The target was a YdeI/OmpD-associated family protein from an unclassified Zunongwangia.

Target sequence, possibly a single domain: MLKYVAEATANQKLGAIVKPEISKQLILPPELKDLFKKDEELKKDFAKLPDCKQREYGEYIIEAKKESTKQRRLEKIIPLIKKGVGLNDHYRKT

Starting nanobody, numbered sequentially along the chain: QVQLVESGGGLVQVGGSLRLSCVVSGSDFKYARIGWYRQAPGKRREMVADINRLDKTEYAGSVKGRFTISRDNAKKTSYLQMNNVKPEDTGVYYCRLTYLGDYWGQGTQVTVSS

The predicted pose of the binder on its target:
């Protein structure tokens, strides 16, 4: 799934560019970047999620206006990411 | 079930040092925020020190420069190093874990004597 400039740049060098119509890019908030820097396994779990779920998590953190709300939301999503589910999934623990 | 067990309390002379420990079980400790609180008789429980999952620390003004909070994720343990203790540091010290809930230990008594 081509979402990043580096991959698009490689395709351009080959002269066979199909510029995907990617209207949305994943924006990873600093708080998630910092968490993933210290927890490689959690980063891998996040990367396995479909792009739409990754985007939902990123937006959920960005939407928080207060630092306390951001931290509470980060706390909530960690176990969901580890389970491989999205923010709005009603998946039961198995 | 999450369990927190404090230890290391006791009698310490003014100006002395004491290290408190909080051992946690039943939680994914490395993602938790850990706090130390204290309560003197007749007073509200107050925050003393806090450390988040990224090791960022905060301290009450009354203990800043004297107390140090730390965590060891491998041992699921938080430490509160208390240096240069004062009589006002006397009280019951509680460990608090915040991750998917809010959990408290039973407390450990610290008594500063002159």
């Amino acid at each position: 799934m081509l979402k990043y400039v580096a991959e698009a740049t490689a395709n351009q060098k080959l002269g066979a560019i199909v510029k995907p119509e990617i209207s949305k890019q994943l924006i990873l908030p600093p708080e998630l970047k910092d968490l993933f820097k210290k927890d490689e396994e959690l980063k891998k779990d996040f990367a396995k999620l479909p792009d739409c779920k990754q985007r939902e998590y990123g937006e959920y953190i960005i939407e928080a206006k207060k630092e306390s709300t951001k931290q509470r939301r980060l706390e909530k999503i960690i176990p969901l990411i580890k389970k491989g589910v999205g923010l709005n999934d009603h998946y039961r623990k198995t | 079930q999450v369990q927190l067990v404090e230890s290391g309390g006791g009698l310490v002379q003014v100006g002395g040092s004491l290290r408190l420990s909080c051992v946690v079980s039943g939680s994914d400790f490395k993602y938790a925020r850990i706090g130390w609180y204290r309560q003197a008789p007749g007073k509200r429980r107050e925050m003393v020190a806090d450390i988040n999952r990224l090791d960022k620390t905060e301290y009450a003004g009354s203990v800043k420069g004297r107390f140090t909070i730390s965590r060891d994720n491998a041992k699921k343990t938080s430490y509160l190093q208390m240096n240069n203790v004062k009589p006002e540091d006397t009280g019951v010290y509680y460990c608090r874990l915040t991750y998917l809930g809010d959990y408290w230990g039973q407390g450990t008594q610290v008594t500063v004597s002159s």

All structures and binding effects here were predicted by computation rather than measured.

The first candidate put leucine in place of Arg33 (CDR1), methionine in place of Arg53 (CDR2) and phenylalanine in place of Tyr99 (CDR3). According to the model, these mutations likely enhanced binding. The starting binder had no reliable placement, but now Met53 lay against the target's helical Gln71, Leu74, Glu75 and Ile78, while Phe99 met target Glu75 and Leu33 grazed target Gln71. Nonpolar side chains plausibly suited this partly hydrophobic surface, and all three were carried forward as the baseline.

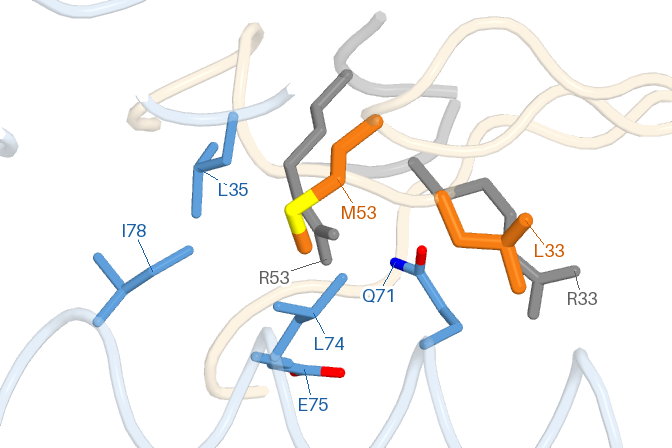
Methionine in place of Arg53 and leucine in place of Arg33 (old side chains gray, new orange), with target Gln71, Leu74, Glu75 and Ile78 in blue. Throughout, dashed lines are the polar contacts of just the one model drawn; the description keeps to bonds found in a majority of the models.

Bearing glycine in place of Leu54 in CDR2, the binder was predicted to bind far less strongly. Leucine had packed against target Glu31, Asp34, Leu35 and Leu74. Glycine has no side chain to fill that space, which probably explains why no convincing complex emerged.

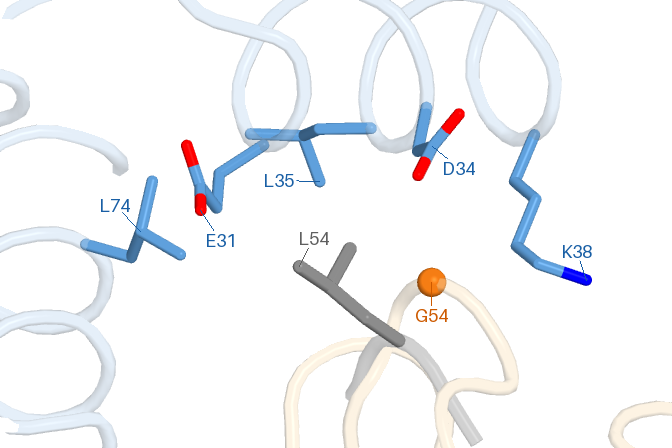
Glycine in place of Leu54, with target Glu31, Asp34, Leu35 and Leu74.

For the candidate with tyrosine in place of Met53, binding was expected to be far weaker than the baseline's. The model could no longer place the binder reliably. A bulky, rigid ring may not fit where flexible methionine had settled against target Leu74 and Ile78.

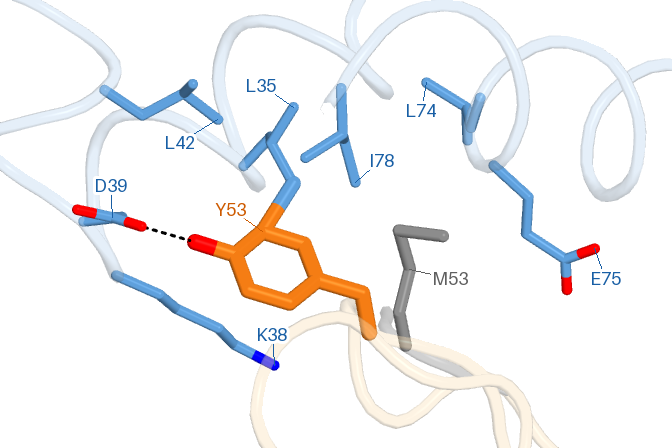
Tyrosine in place of Met53, with target Leu35, Leu74, Glu75 and Ile78.

The form with histidine in place of Lys30, glutamate in place of Tyr31 and tyrosine in place of Met53 was modelled as gripping far less tightly. In CDR1, Lys30 had made a salt bridge and Tyr31 a hydrogen bond to target Asp39, which glutamate might repel. However, Tyr53 alone had already been enough to unsettle the complex.

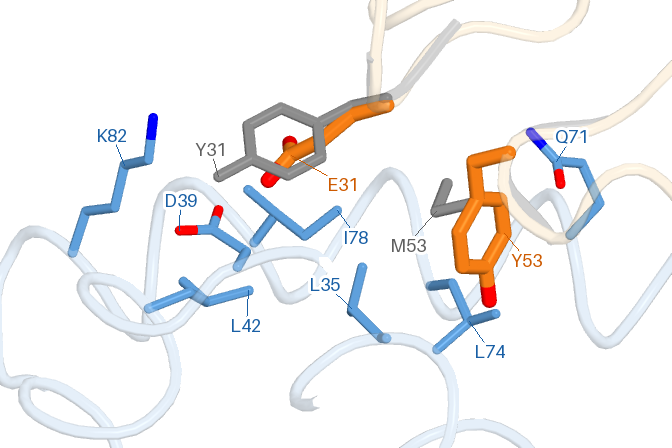
Glutamate in place of Tyr31 and tyrosine in place of Met53, overlaid on the baseline's pose, with target Asp39, Leu74 and Ile78.

Introducing histidine in place of Tyr31, arginine in place of Asn52 and isoleucine in place of Met53 decreased predicted affinity. Arginine may have crowded target Gln71, which Asn52 had only brushed, or branched isoleucine may have fitted the helix poorly. With no dependable structure, the loss could not be traced to any one mutation.

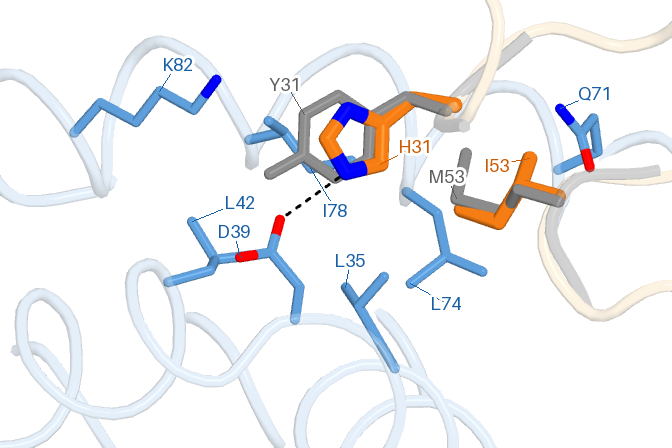
Histidine in place of Tyr31 and isoleucine in place of Met53, with target Asp39, Gln71 and Ile78.

By the model's account, isoleucine in place of Leu100 in CDR3 likely diminished binding. Leucine had made only glancing contact with target Glu75, yet moving its branch point left the binder's position uncertain. The contacts did not explain this sensitivity.

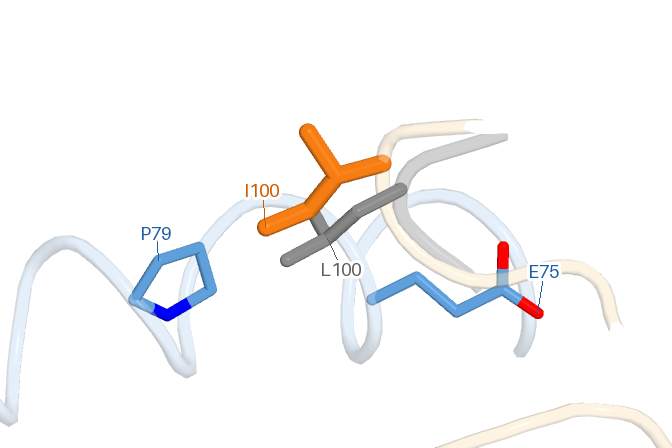
Isoleucine in place of Leu100, with target Glu75 and Pro79.

With tyrosine in place of Asp28, serine in place of Lys30 and lysine in place of Thr98, the binder was predicted to bind less strongly. CDR1 lost its salt bridges from Asp28 to target Lys82 and from Lys30 to target Asp39, and Leu54 left target Leu74. In CDR3, Lys98 paired with target Glu75, Leu100 packed against that same residue and Phe99 reached target Pro79. These gains apparently did not cover the losses.

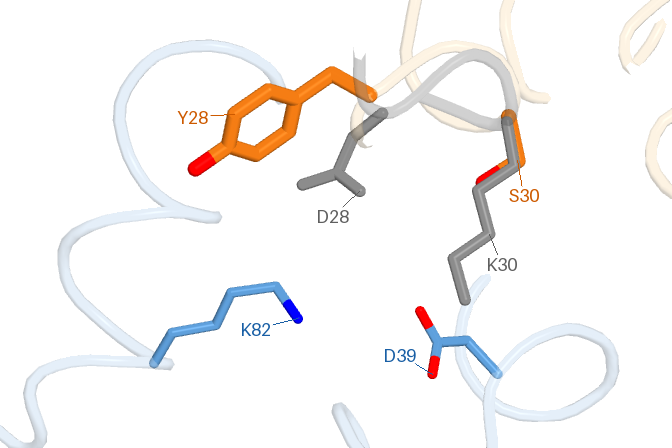
Tyrosine in place of Asp28 and serine in place of Lys30, with target Asp39 and Lys82.

For the candidate with phenylalanine in place of Tyr31, glutamate in place of Ala32 and glycine in place of Leu33, expected binding fell far below the baseline's. Phenylalanine lacks a hydroxyl to offer target Asp39, while the other mutations brought charge and backbone flexibility to positions that had skimmed target Gln71. Any of these could explain why the model found no clear arrangement.

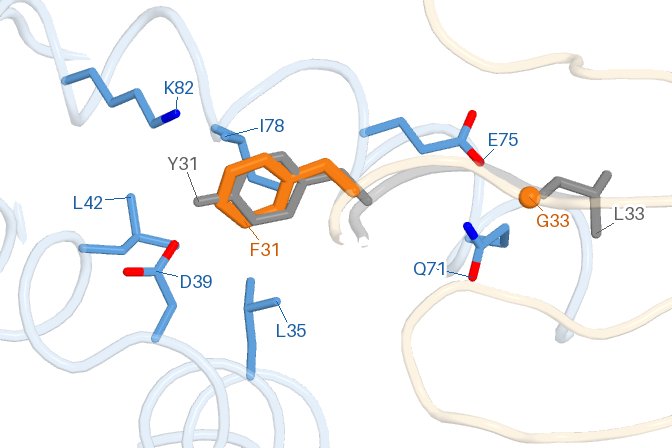
Phenylalanine in place of Tyr31 and glycine in place of Leu33, with target Asp39, Gln71 and Ile78.

The form with serine in place of Ala32 was computed to grip about as tightly as the baseline. Both small residues made marginal contact with target Gln71, so the hydroxyl seemed to add little. Binder Leu54 also lost its packing against target Leu74, and the mutation was not kept.

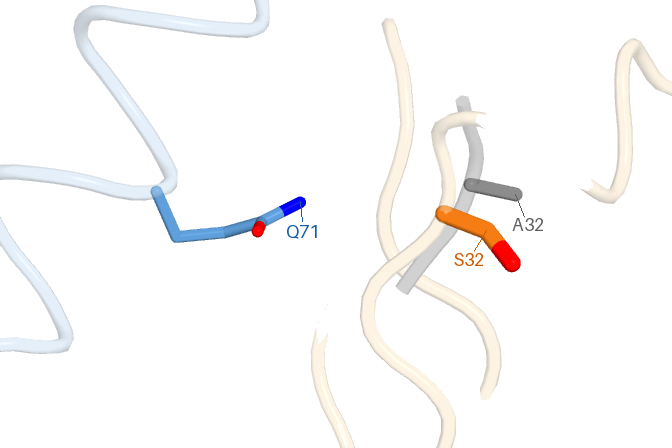
Serine in place of Ala32, with target Gln71.

Putting arginine back in place of Met53 sharply decreased predicted affinity. The complex became undefined again, plausibly because a charged group sits badly against the target's nonpolar Leu74 and Ile78. This reversion indicated that methionine mattered to the first candidate's gain.

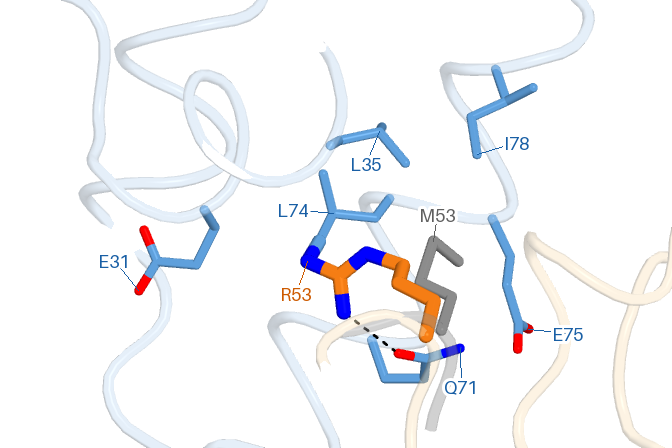
Arginine in place of Met53, with target Gln71, Leu74, Glu75 and Ile78.

The model suggested that asparagine in place of Lys30 likely weakened binding. Shorter and uncharged, asparagine cannot reproduce the salt bridge to target Asp39. The binder's placement became doubtful, suggesting that this charge pair helped anchor CDR1.

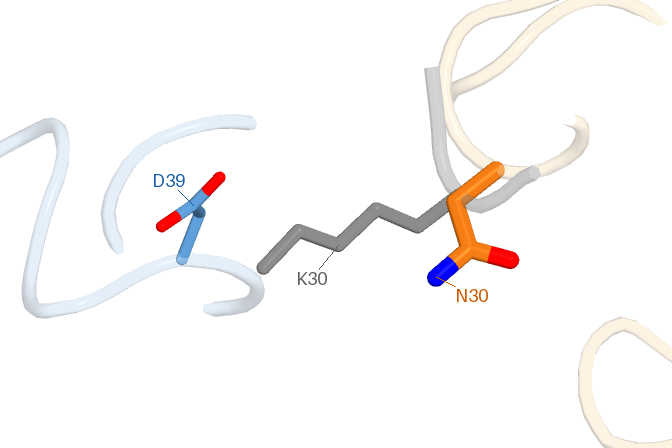
Asparagine in place of Lys30, with target Asp39.

Carrying phenylalanine in place of Tyr31, methionine in place of Phe99 and alanine in place of Leu100, the binder was predicted to bind less strongly. The mutations removed a hydrogen-bond donor for target Asp39 and reduced CDR3's bulk beside target Glu75. No trustworthy structure resulted, and their effects could not be separated.

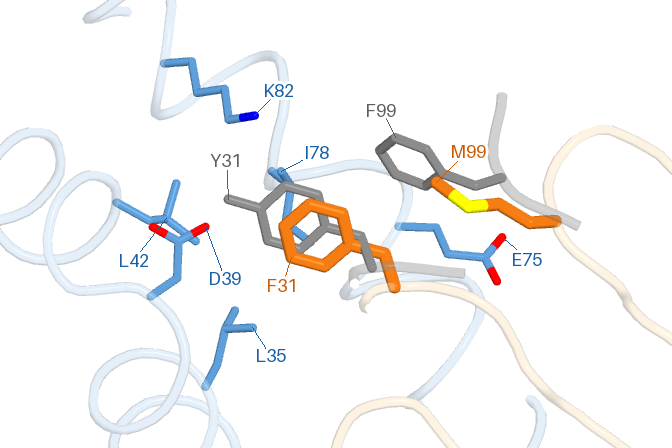
Phenylalanine in place of Tyr31 and methionine in place of Phe99, with target Asp39, Glu75 and Ile78.

With glutamine in place of Tyr31, binding was expected to be much weaker than the baseline's. Tyrosine had rested against target Leu35, Asp39, Ile78 and Lys82 while hydrogen bonding to the aspartate. Glutamine can also donate hydrogen bonds, so its failure to give a settled complex hinted that the ring mattered.

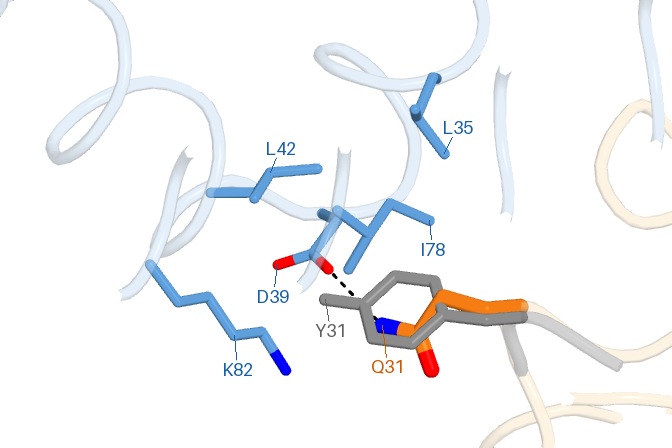
Glutamine in place of Tyr31, with target Leu35, Asp39, Ile78 and Lys82.

The form with valine in place of Leu33, leucine in place of Met53 and serine in place of Asp55 had a looser predicted grip. Serine could not keep Asp55's salt bridge to target Lys38, and the other mutations reshaped the surface facing target Gln71. Either change might have contributed, but the modelled complex was too uncertain to tell.

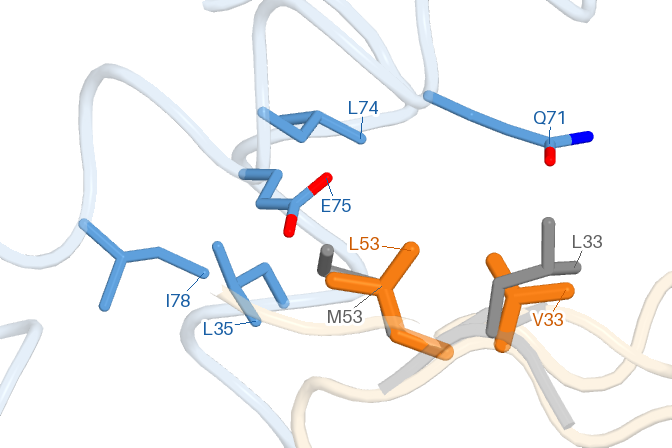
Leucine in place of Met53 and valine in place of Leu33, with target Gln71, Leu74 and Ile78.

Introducing asparagine in place of Lys30, arginine in place of Tyr31 and valine in place of Leu54 greatly decreased computed affinity. The binder gave up the charge and the ring that had engaged target Asp39, and valine offered less reach toward target Leu35. Together these losses probably left too little to hold it in one position.

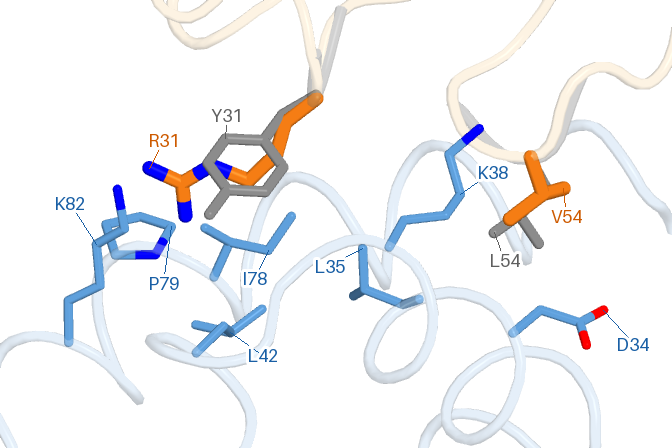
Arginine in place of Tyr31 and valine in place of Leu54, overlaid on the baseline's pose, with target Asp34, Leu35, Ile78 and Lys82.

From what the model said, threonine in place of Asn52 in CDR2 likely enhanced binding by a wide margin. Threonine packed against target Gln71, which asparagine had scarcely reached, perhaps because its compact, branched shape fitted better. Binder Leu100 gained contact with target Pro79, while binder Lys56 lost a salt bridge to target Glu67. This candidate became the baseline.

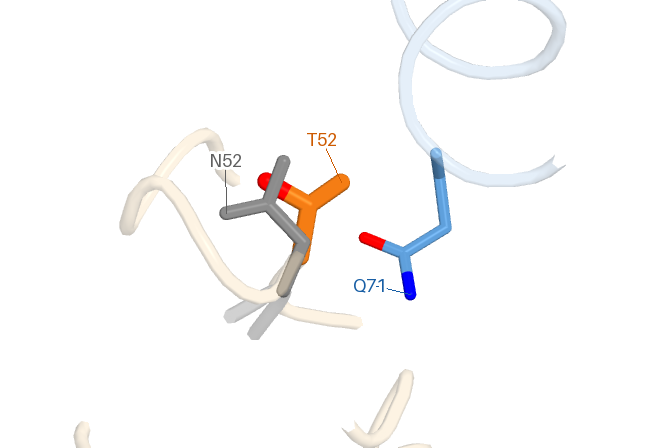
Threonine in place of Asn52, with target Gln71.

Bearing arginine in place of Tyr31, the binder was predicted to bind far less strongly than the new baseline. Tyrosine had supplied ring packing, a hydrogen bond to target Asp39 and a backbone hydrogen bond with target Gln71. Arginine gave no credible complex, possibly because it was too long or was repelled by target Lys82.

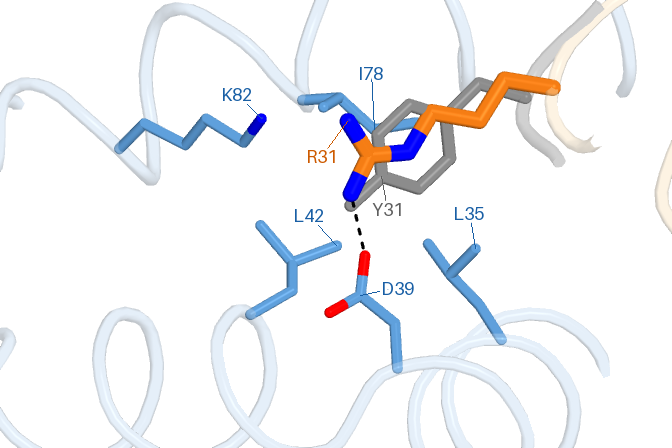
Arginine in place of Tyr31, with target Leu35, Asp39, Ile78 and Lys82.

For the candidate with histidine in place of Tyr31, isoleucine in place of Thr57 and histidine in place of Thr98, binding was expected to be stronger than the baseline's. His31 kept the hydrogen bonds with target Asp39 and Gln71, though its packing narrowed to target Ile78. His98 hydrogen bonded to target Glu75, which threonine had only grazed, while position 57 in CDR2 made no lasting contact before or after. Binder Leu100 shifted from target Pro79 to Glu75, and Thr52 no longer packed against target Gln71. The added contacts with Glu75 may have helped, but no mutation was tested alone, and all three were kept.

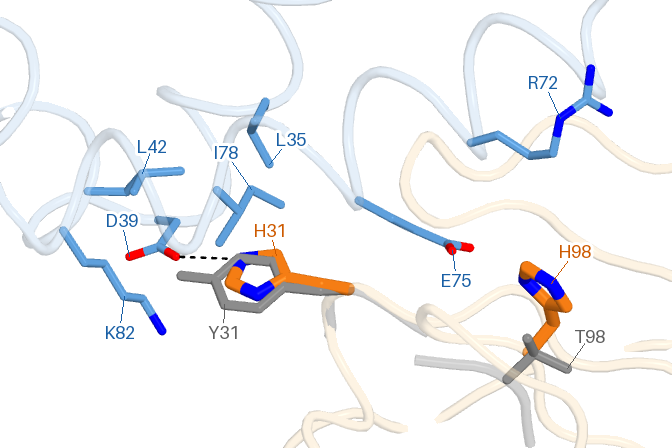
Histidine in place of both Tyr31 and Thr98, with target Asp39, Glu75 and Ile78.

That candidate was the best overall, with a confidently modelled interface and far stronger predicted binding than the start. Its mutated residues were His31, Leu33, Thr52, Met53, Ile57, His98 and Phe99.

Final sequence: QVQLVESGGGLVQVGGSLRLSCVVSGSDFKHALIGWYRQAPGKRREMVADITMLDKIEYAGSVKGRFTISRDNAKKTSYLQMNNVKPEDTGVYYCRLHFLGDYWGQGTQVTVSS

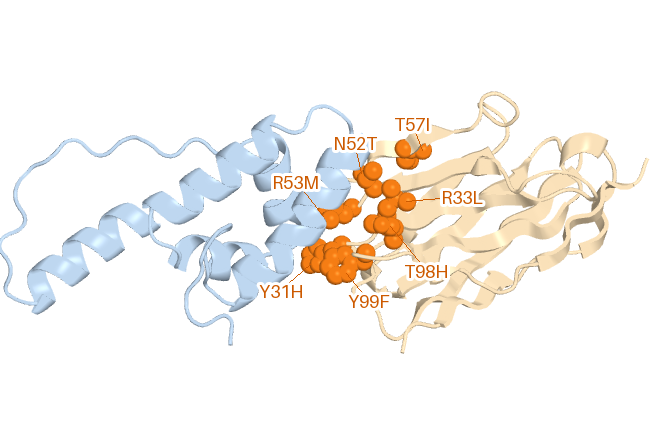
The final complex, with the target pale blue, the binder pale orange and side chains that differ from the start as orange spheres.

Overall, the predictions favored a nonpolar core in CDR2, with flexible Met53 against target Gln71, Leu74, Glu75 and Ile78, and Leu54 against target Glu31, Asp34, Leu35 and Leu74. They preferred threonine to asparagine at binder position 52 and, at position 31, a ring able to hydrogen bond to target Asp39: tyrosine or, in the final combination, histidine. Around this core, binder Lys30 and Asp55 paired with the opposite charges of target Asp39 and Lys38, Leu33 packed against target Gln71, and His98, Phe99 and Leu100 met target Glu75 with hydrogen bonds and packing. In the binder, the predictions argued against arginine or tyrosine at 53, glycine at 54, glutamine or arginine at 31, losing the charge at 30, and even isoleucine at 100.